# Designing a minibinder for a polyketide cyclase family protein

Our target comes from Actinoalloteichus hymeniacidonis and is annotated as a polyketide cyclase / dehydrase and lipid transport protein. The site is mostly beta strand, with adjoining loops and a mix of hydrophobic and charged side chains.

Here is the target sequence, possibly one domain of the protein: MSAVARVPALWMSEVGGHQTDVWVSAAKRMDGWRVRIEGGHLVAGIVSAEVFPADALELSTAVGSGGRLVVAGRHLGEHRAVRVDRPAYDLEIAMLAGGDLLGRWLVRPEFLATLAGLLRRAASALDAREATT

And here is our 92-residue starting binder: MEELKEKARKVVLEEVRKALPGVEVEVTEAKAYLDEEGEPIIRVVIRVPADGSIIAVNWKVDLNEVFVVSSHKNVDATALREKLEEELEKLL

Folding the sequences together gives this model.
């Protein structure tokens, strides 16, 4: 039995898509818990952003409904926005720093329920942990 | 990390060869480093000279989390990642 913490995705370069994964996990920070979203990137290796649990729940709703949403996020204290959008068939996830696109991933419709679930699970597990401490 | 890097290089190369039987492949990068958070990463990049496609592997060693990025049409990146997680874990 394997734990699912990631979904298949295409990392989008200027020349096309490259097979990879998008990973969702919980991350402990000094000022509380975050939901970490990471995508494979051919050059950078891994591009990451952390968002507040409440924002991860908003992202989960947007993923499930096909809506557009931008949430504020961080990576090592620097601002790193996470945008989801579904302009056509696939869901697009983007990570941006000061308007600079750091990475862009497409997730096929068949994985969107799983991705929304991963976001909700990560956010809810952090809430449950805080409640018991 | 240098010894683990060389072992990981061999594992990645072997698994890519199994995924692409009869296809010439070469390692173009193998490095071990700490990322900005201090997480140990081993990165191995494979190139397919015939079509110029790239398979890049980034392994978060302490977490045994493997990220595969592939432009090769006959590589199933999910299957390769699962196999690499299994085989790379044996090096620990």
């Amino acid at each position: 039995m394997s734990a699912v913490a990631r979904v298949p995705a295409l990392w989008m370069s200027e020349v096309g898509g490259h097979q990879t994964d998008v990973w969702v996990s919980a991350a402990k920070r000094m000022d509380g818990w975050r939901v970490r979203i990471e995508g494979g990137h051919l050059v950078a290796g891994i591009v990451s952003a952390e968002v507040f649990p409440a924002d991860a729940l908003e992202l989960s709703t947007a993923v499930g409904s096909g809506g557009r949403l931008v949430v504020a996020g961080r990576h090592l204290g620097e601002h790193r926005a996470v945008r989801v959008d579904r302009p056509a068939y696939d869901l697009e996830i983007a990570m941006l720093a000061g308007g600079d696109l750091l990475g862009r991933w497409l997730v096929r419709p068949e994985f969107l329920a799983t991705l929304a679930g991963l976001l909700r699970r990560a956010a809810s597990a952090l809430d449950a942990r805080e409640a018991t401490t | 990390m240098e010894e683990l890097k060389e072992k990981a290089r061999k594992v990645v190369l072997e698994e890519v060869r199994k995924a692409l039987p009869g296809v010439e492949v070469e390692v173009t990068e193998a490095k071990a480093y700490l990322d900005e958070e201090g997480e140990p990463i081993i990165r191995v990049v494979i190139r397919v000279p015939a079509d110029g496609s790239i398979i890049a592997v980034n392994w978060k060693v302490d977490l045994n989390e493997v990220f595969v990025v592939s432009s090769h049409k006959n590589v199933d990146a999910t299957a390769l990642r699962e196999k690499l997680e299994e085989e790379l874990e044996k090096l620990l």

Nothing here is tested at the bench: structures and binding effects are all computed. We mutate only the binder, always building on the best version so far, the working design.

## 1. E36K and R43A

We begin with Glu36, a loop residue that hydrogen-bonds to target His75 and touches Leu76, and Arg43, in strand 2, which bonds to the target's Leu42 backbone. The predicted effect of E36K with R43A is severely detrimental. No reliable pose emerges, and we cannot separate the two mutations.

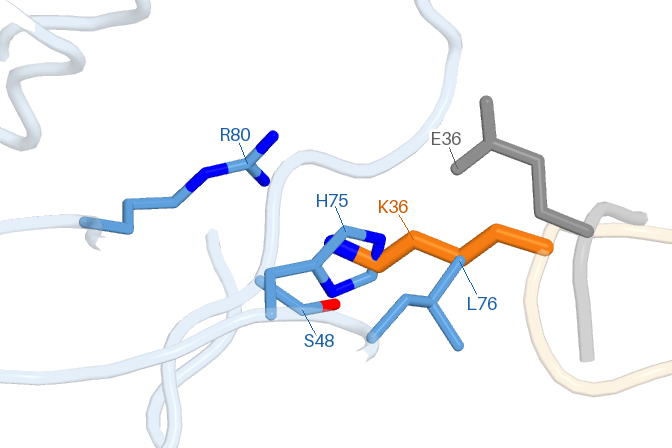
E36K is overlaid on the earlier pose near target His75 and Leu76, with the old side chain gray, the new orange and target residues blue. In every panel, a dashed line is a polar contact in that particular model; the discussion ignores those that don't recur across predictions.

## 2. V69N and V75L

Val69, in strand 4, rests against target His18, Thr20 and Gly40 through Leu42, while loop residue Val75 bonds through its backbone to target Gln19. With V69N and V75L, predicted binding goes down sharply. The binder's placement becomes uncertain. Asparagine may lack the shape for valine's enclosed spot, though neither mutation is isolated here.

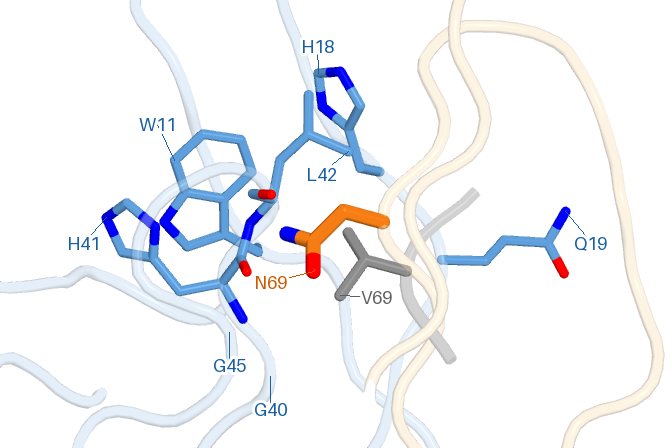
V69N is overlaid on the earlier pose among target His18, Gly40, His41 and Leu42.

## 3. R81A

Arg81, in helix 2, forms a salt bridge with target Asp21 but also lies against the like-charged Arg6. The R81A variant is predicted to be a much weaker binder than the working design. It has no dependable pose. Perhaps this version of the binder relies on that bridge.

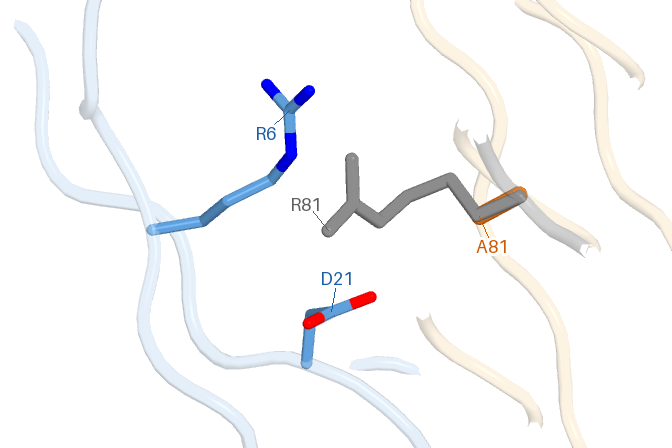
R81A is overlaid on the earlier pose beside target Arg6 and Asp21.

## 4. R43K and R81E

Now R43K shortens the side chain that reaches the target's Leu42 backbone, and R81E reverses the charge between target Arg6 and Asp21. The modelled effect is strongly detrimental. Lys43 only grazes the target. Glu81 pairs with Arg6 but sits close to Asp21, probably exchanging one repulsion for another, and a new bond from binder Thr78 to Asp21 does not make up the loss.

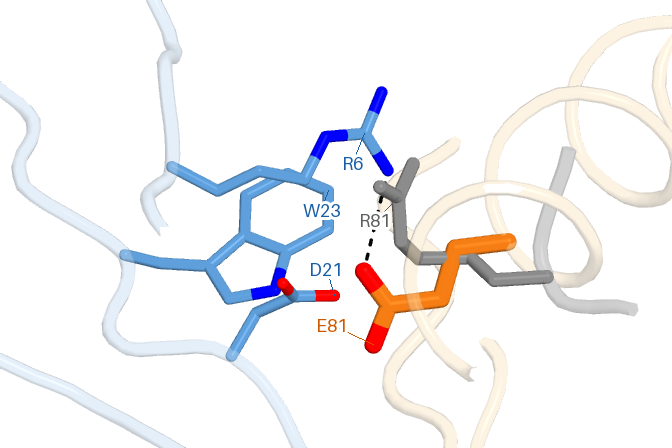
R81E is shown with target Arg6, Asp21 and Trp23.

## 5. F67L

Phe67, in strand 4, lies against target Trp23, Glu38, Gly39 and Ile46. With F67L, we expect binding to fall steeply. Leucine keeps Ile46 and reaches Gly40 but loses the others, while binder Val66 gains a backbone bond to target Arg6. This shallow surface seems to need the breadth of a ring.

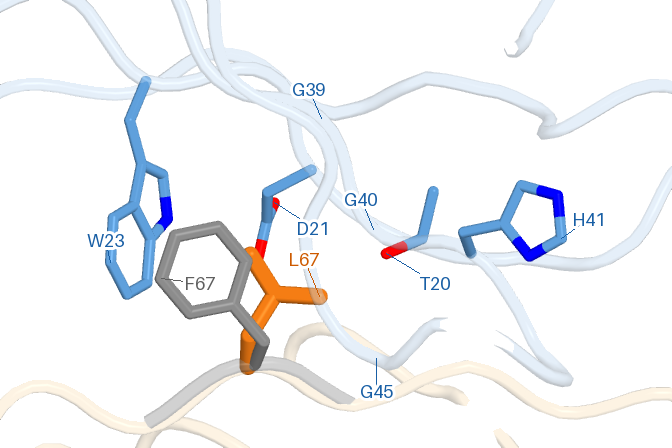
F67L is shown near target Trp23, Gly39 and Gly40.

## 6. E36S and K60N

Glu36 contacts target His75 and Leu76. Lys60, in strand 3, bridges to target Glu38 and touches Ile46, close to Arg36. The E36S, K60N variant is a weaker binder in the model. Ser36 hardly reaches its partners, Asn60 has no lasting contact, and binder Glu37 loses its bridge to target Arg36. Despite gains elsewhere, the shorter side chains probably give up too much.

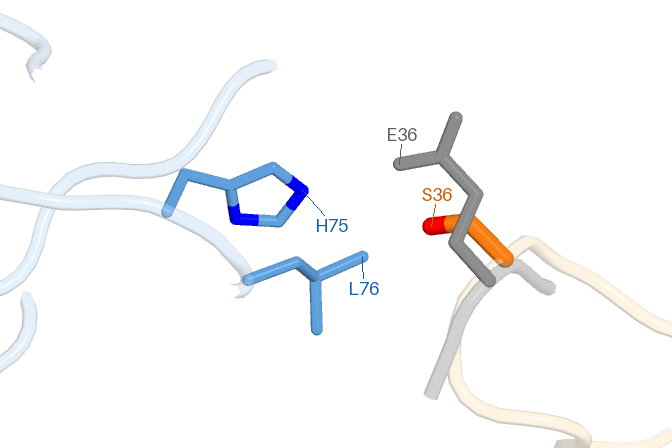
E36S is shown beside target His75 and Leu76.

## 7. E85Q

Glu85, in helix 2, forms a salt bridge with target Arg6. The predicted effect of E85Q is detrimental. Glutamine merely brushes target Val4. Since the two side chains are similar in size, the missing charge is the likely cause.

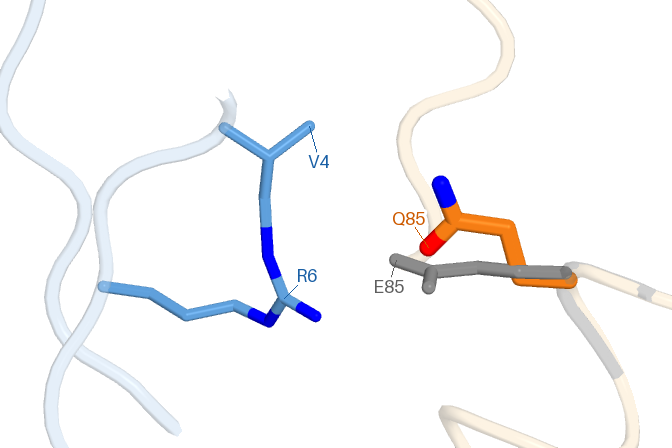
E85Q is shown with target Val4 and Arg6.

## 8. R43M and S70F

Arg43 bonds to the target's Leu42 backbone, and Ser70, in strand 4, pairs backbone to backbone with target Gln19. With R43M and S70F, computed binding drops a long way. No trustworthy pose remains. Methionine cannot donate arginine's hydrogen bond, and phenylalanine may crowd the paired strands; either could matter.

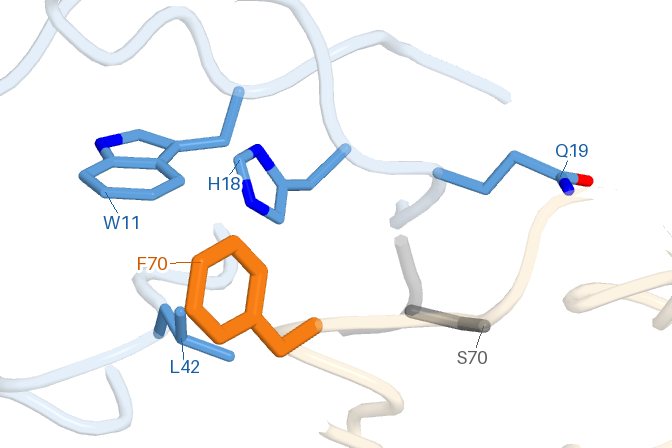
S70F is overlaid on the earlier pose near target Trp11, His18, Gln19 and Leu42.

## 9. E85L

We return to Glu85, the partner of target Arg6. The E85L variant is predicted to bind more weakly than the working design. Leucine makes no consistent contact, and binder Phe67 and Arg81 lose their packing with target Gly39 and Asp21, respectively. Again, the negative charge appears to matter.

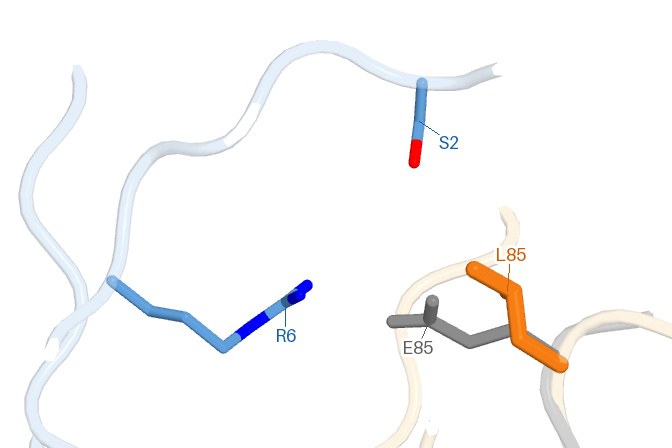
E85L is shown with target Ser2 and Arg6.

## 10. V69T

Val69 sits between target His18, Thr20 and the stretch from Gly40 to Leu42. The predicted effect of V69T is favorable, and this becomes our working design. Threonine stays against Thr20, His41 and Leu42 while hydrogen-bonding to Thr20 and the His41 backbone. Binder Arg43 also gains a bond to the target's Val43 backbone. Threonine likely succeeds by keeping valine's branched shape and adding a hydroxyl where partners are available.

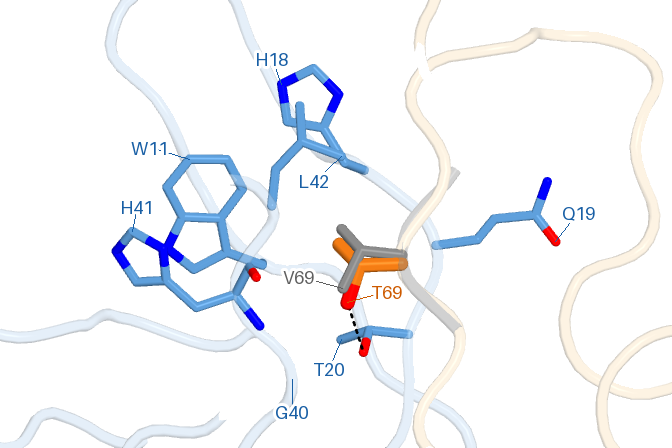
V69T is shown among target Thr20, His41 and Leu42.

## 11. N58H and F67Y

Asn58, in strand 3, touches target Gly45 and Ile46, and Phe67 covers the patch from target Trp23 to Ile46. With N58H and F67Y, predicted binding goes down heavily. His58 keeps only Gly45. Tyr67 bonds to Glu38 but loses Gly39, and binder Arg43 lets go of target Leu42. The larger side chains may disturb a close fit.

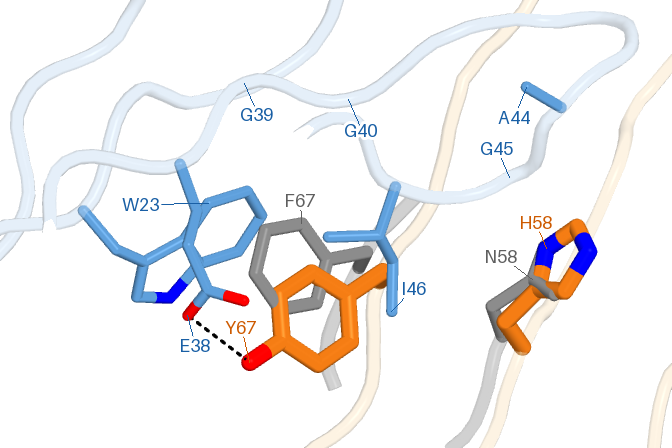
F67Y and N58H are shown around target Trp23, Glu38, Gly45 and Ile46.

## 12. D76E and R81E

Loop residue Asp76 just brushes target Gln19, while Arg81 bridges to target Asp21. The D76E, R81E variant is expected to be a far weaker binder. It adopts a different pose, in which neither glutamate holds a contact. Repulsion from Asp21 may contribute, but the contacts do not explain the move.

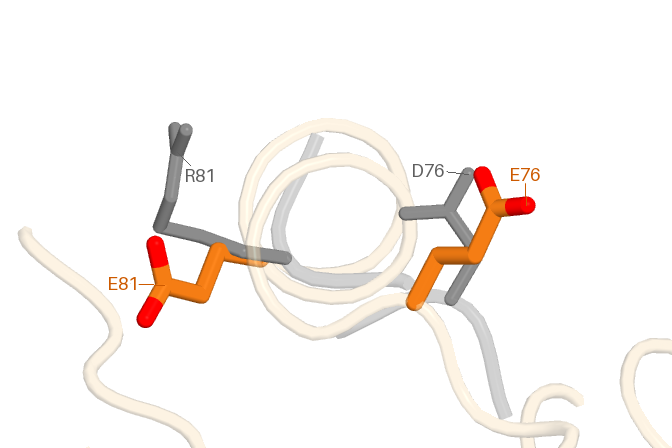
R81E and D76E are shown with the old binder overlaid on the new pose and no target residue close enough to draw.

## 13. R43H and E85V

Arg43 now bonds to the backbones of target Leu42 and Val43, and Glu85 pairs with target Arg6. The modelled effect of R43H with E85V is detrimental. Neither replacement stays in touch with the target, and binder Arg81 loses its packing with target Asp21. Both lost polar links may contribute.

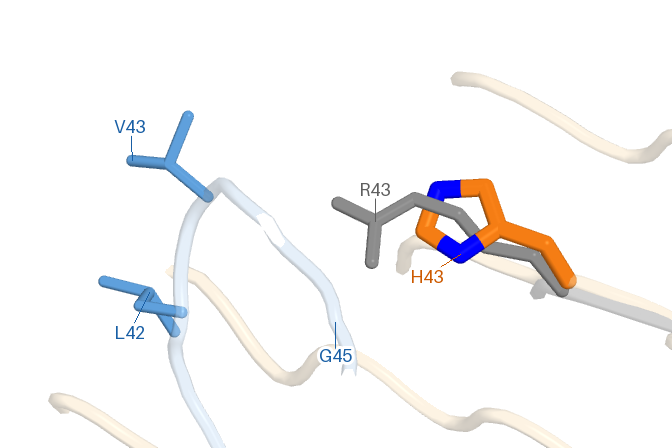
R43H is shown near target Leu42, Val43 and Gly45.

## 14. V75L

Val75 meets target Gln19 through its backbone. With V75L alone, predicted binding stays roughly put, and we keep valine. Leucine preserves the bond, as we might expect of a backbone contact. This suggests V69N was the main problem in design 2, although that began from a different working design.

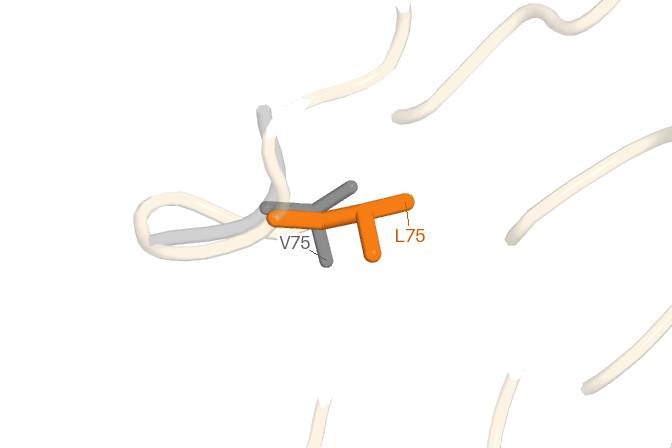
V75L is shown with no target residue close enough to draw.

## 15. E65R and R81A

Glu65, in strand 4, rests on target Trp23 near the like-charged Glu38, and Arg81 lies between target Arg6 and Asp21. The E65R, R81A variant is predicted to be a stronger binder, so both mutations go forward. Arg65 keeps Trp23 and bridges to Glu38. Ala81 scarcely contacts the target, but binder Thr78 now bonds to Asp21 and Val66 makes a backbone bond to Arg6, while binder Arg43 loses its bond to target Val43.

Relieving two like-charge pairings is a plausible explanation. Remember, though, that R81A alone fared very poorly in design 3. Its effect may depend on Arg65 or Thr69, and we cannot credit either new mutation separately.

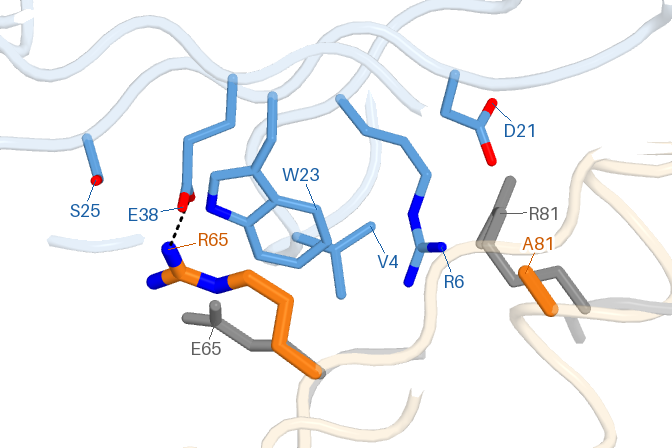
E65R and R81A are shown with target Arg6, Asp21, Trp23 and Glu38.

## 16. V68P and T69D

Val68, in strand 4, bonds through its backbone to target Thr20, and Thr69 bonds to target Thr20 and His41. The predicted effect of V68P with T69D is severely detrimental. The model cannot place the binder with any certainty. Proline lacks a backbone NH for strand pairing, and aspartate brings charge into an enclosed spot, so either could be responsible.

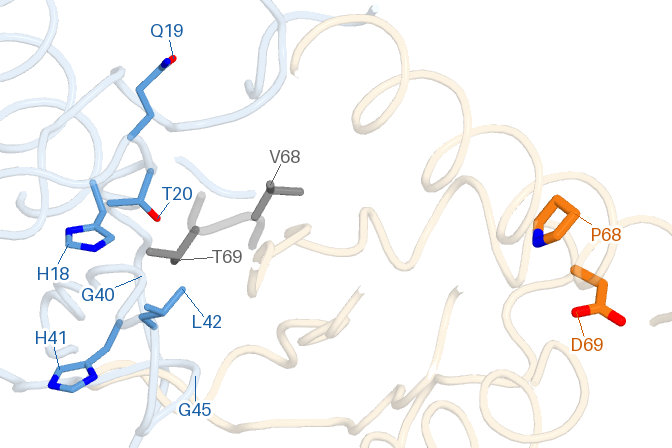
T69D and V68P are overlaid on the earlier pose near target Thr20, His41 and Leu42.

## What this target wants

The best overall is design 15, carrying E65R, V69T and R81A. It has a confidently modelled interface and is predicted to bind far better than the start.

Its sequence is: MEELKEKARKVVLEEVRKALPGVEVEVTEAKAYLDEEGEPIIRVVIRVPADGSIIAVNWKVDLNRVFVTSSHKNVDATALAEKLEEELEKLL

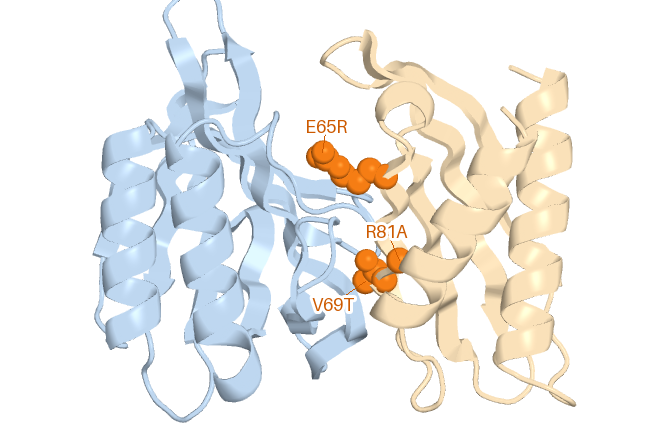
The final complex has the target in pale blue, the binder in pale orange and the changed side chains as orange spheres.

The predictions favor an intact binder strand 4, with the backbones of Val68 and Ser70 bonded to target Thr20 and Gln19. Along that strand they favor phenylalanine at 67, against target Trp23 and Ile46, and a small, branched, hydroxyl-bearing threonine at 69. They also favor complementary charges: binder Glu85 for target Arg6, and binder Lys60 and Arg65 for target Glu38. Binder Glu36, Arg43 and Asn58 look worth keeping, although they only ever change alongside other residues.

The predictions argue against shrinking Phe67 or neutralizing Glu85 and, less directly, against proline at 68, asparagine or aspartate at 69, and glutamate at 81. Alanine at 81 is favored only in company with Arg65 and Thr69.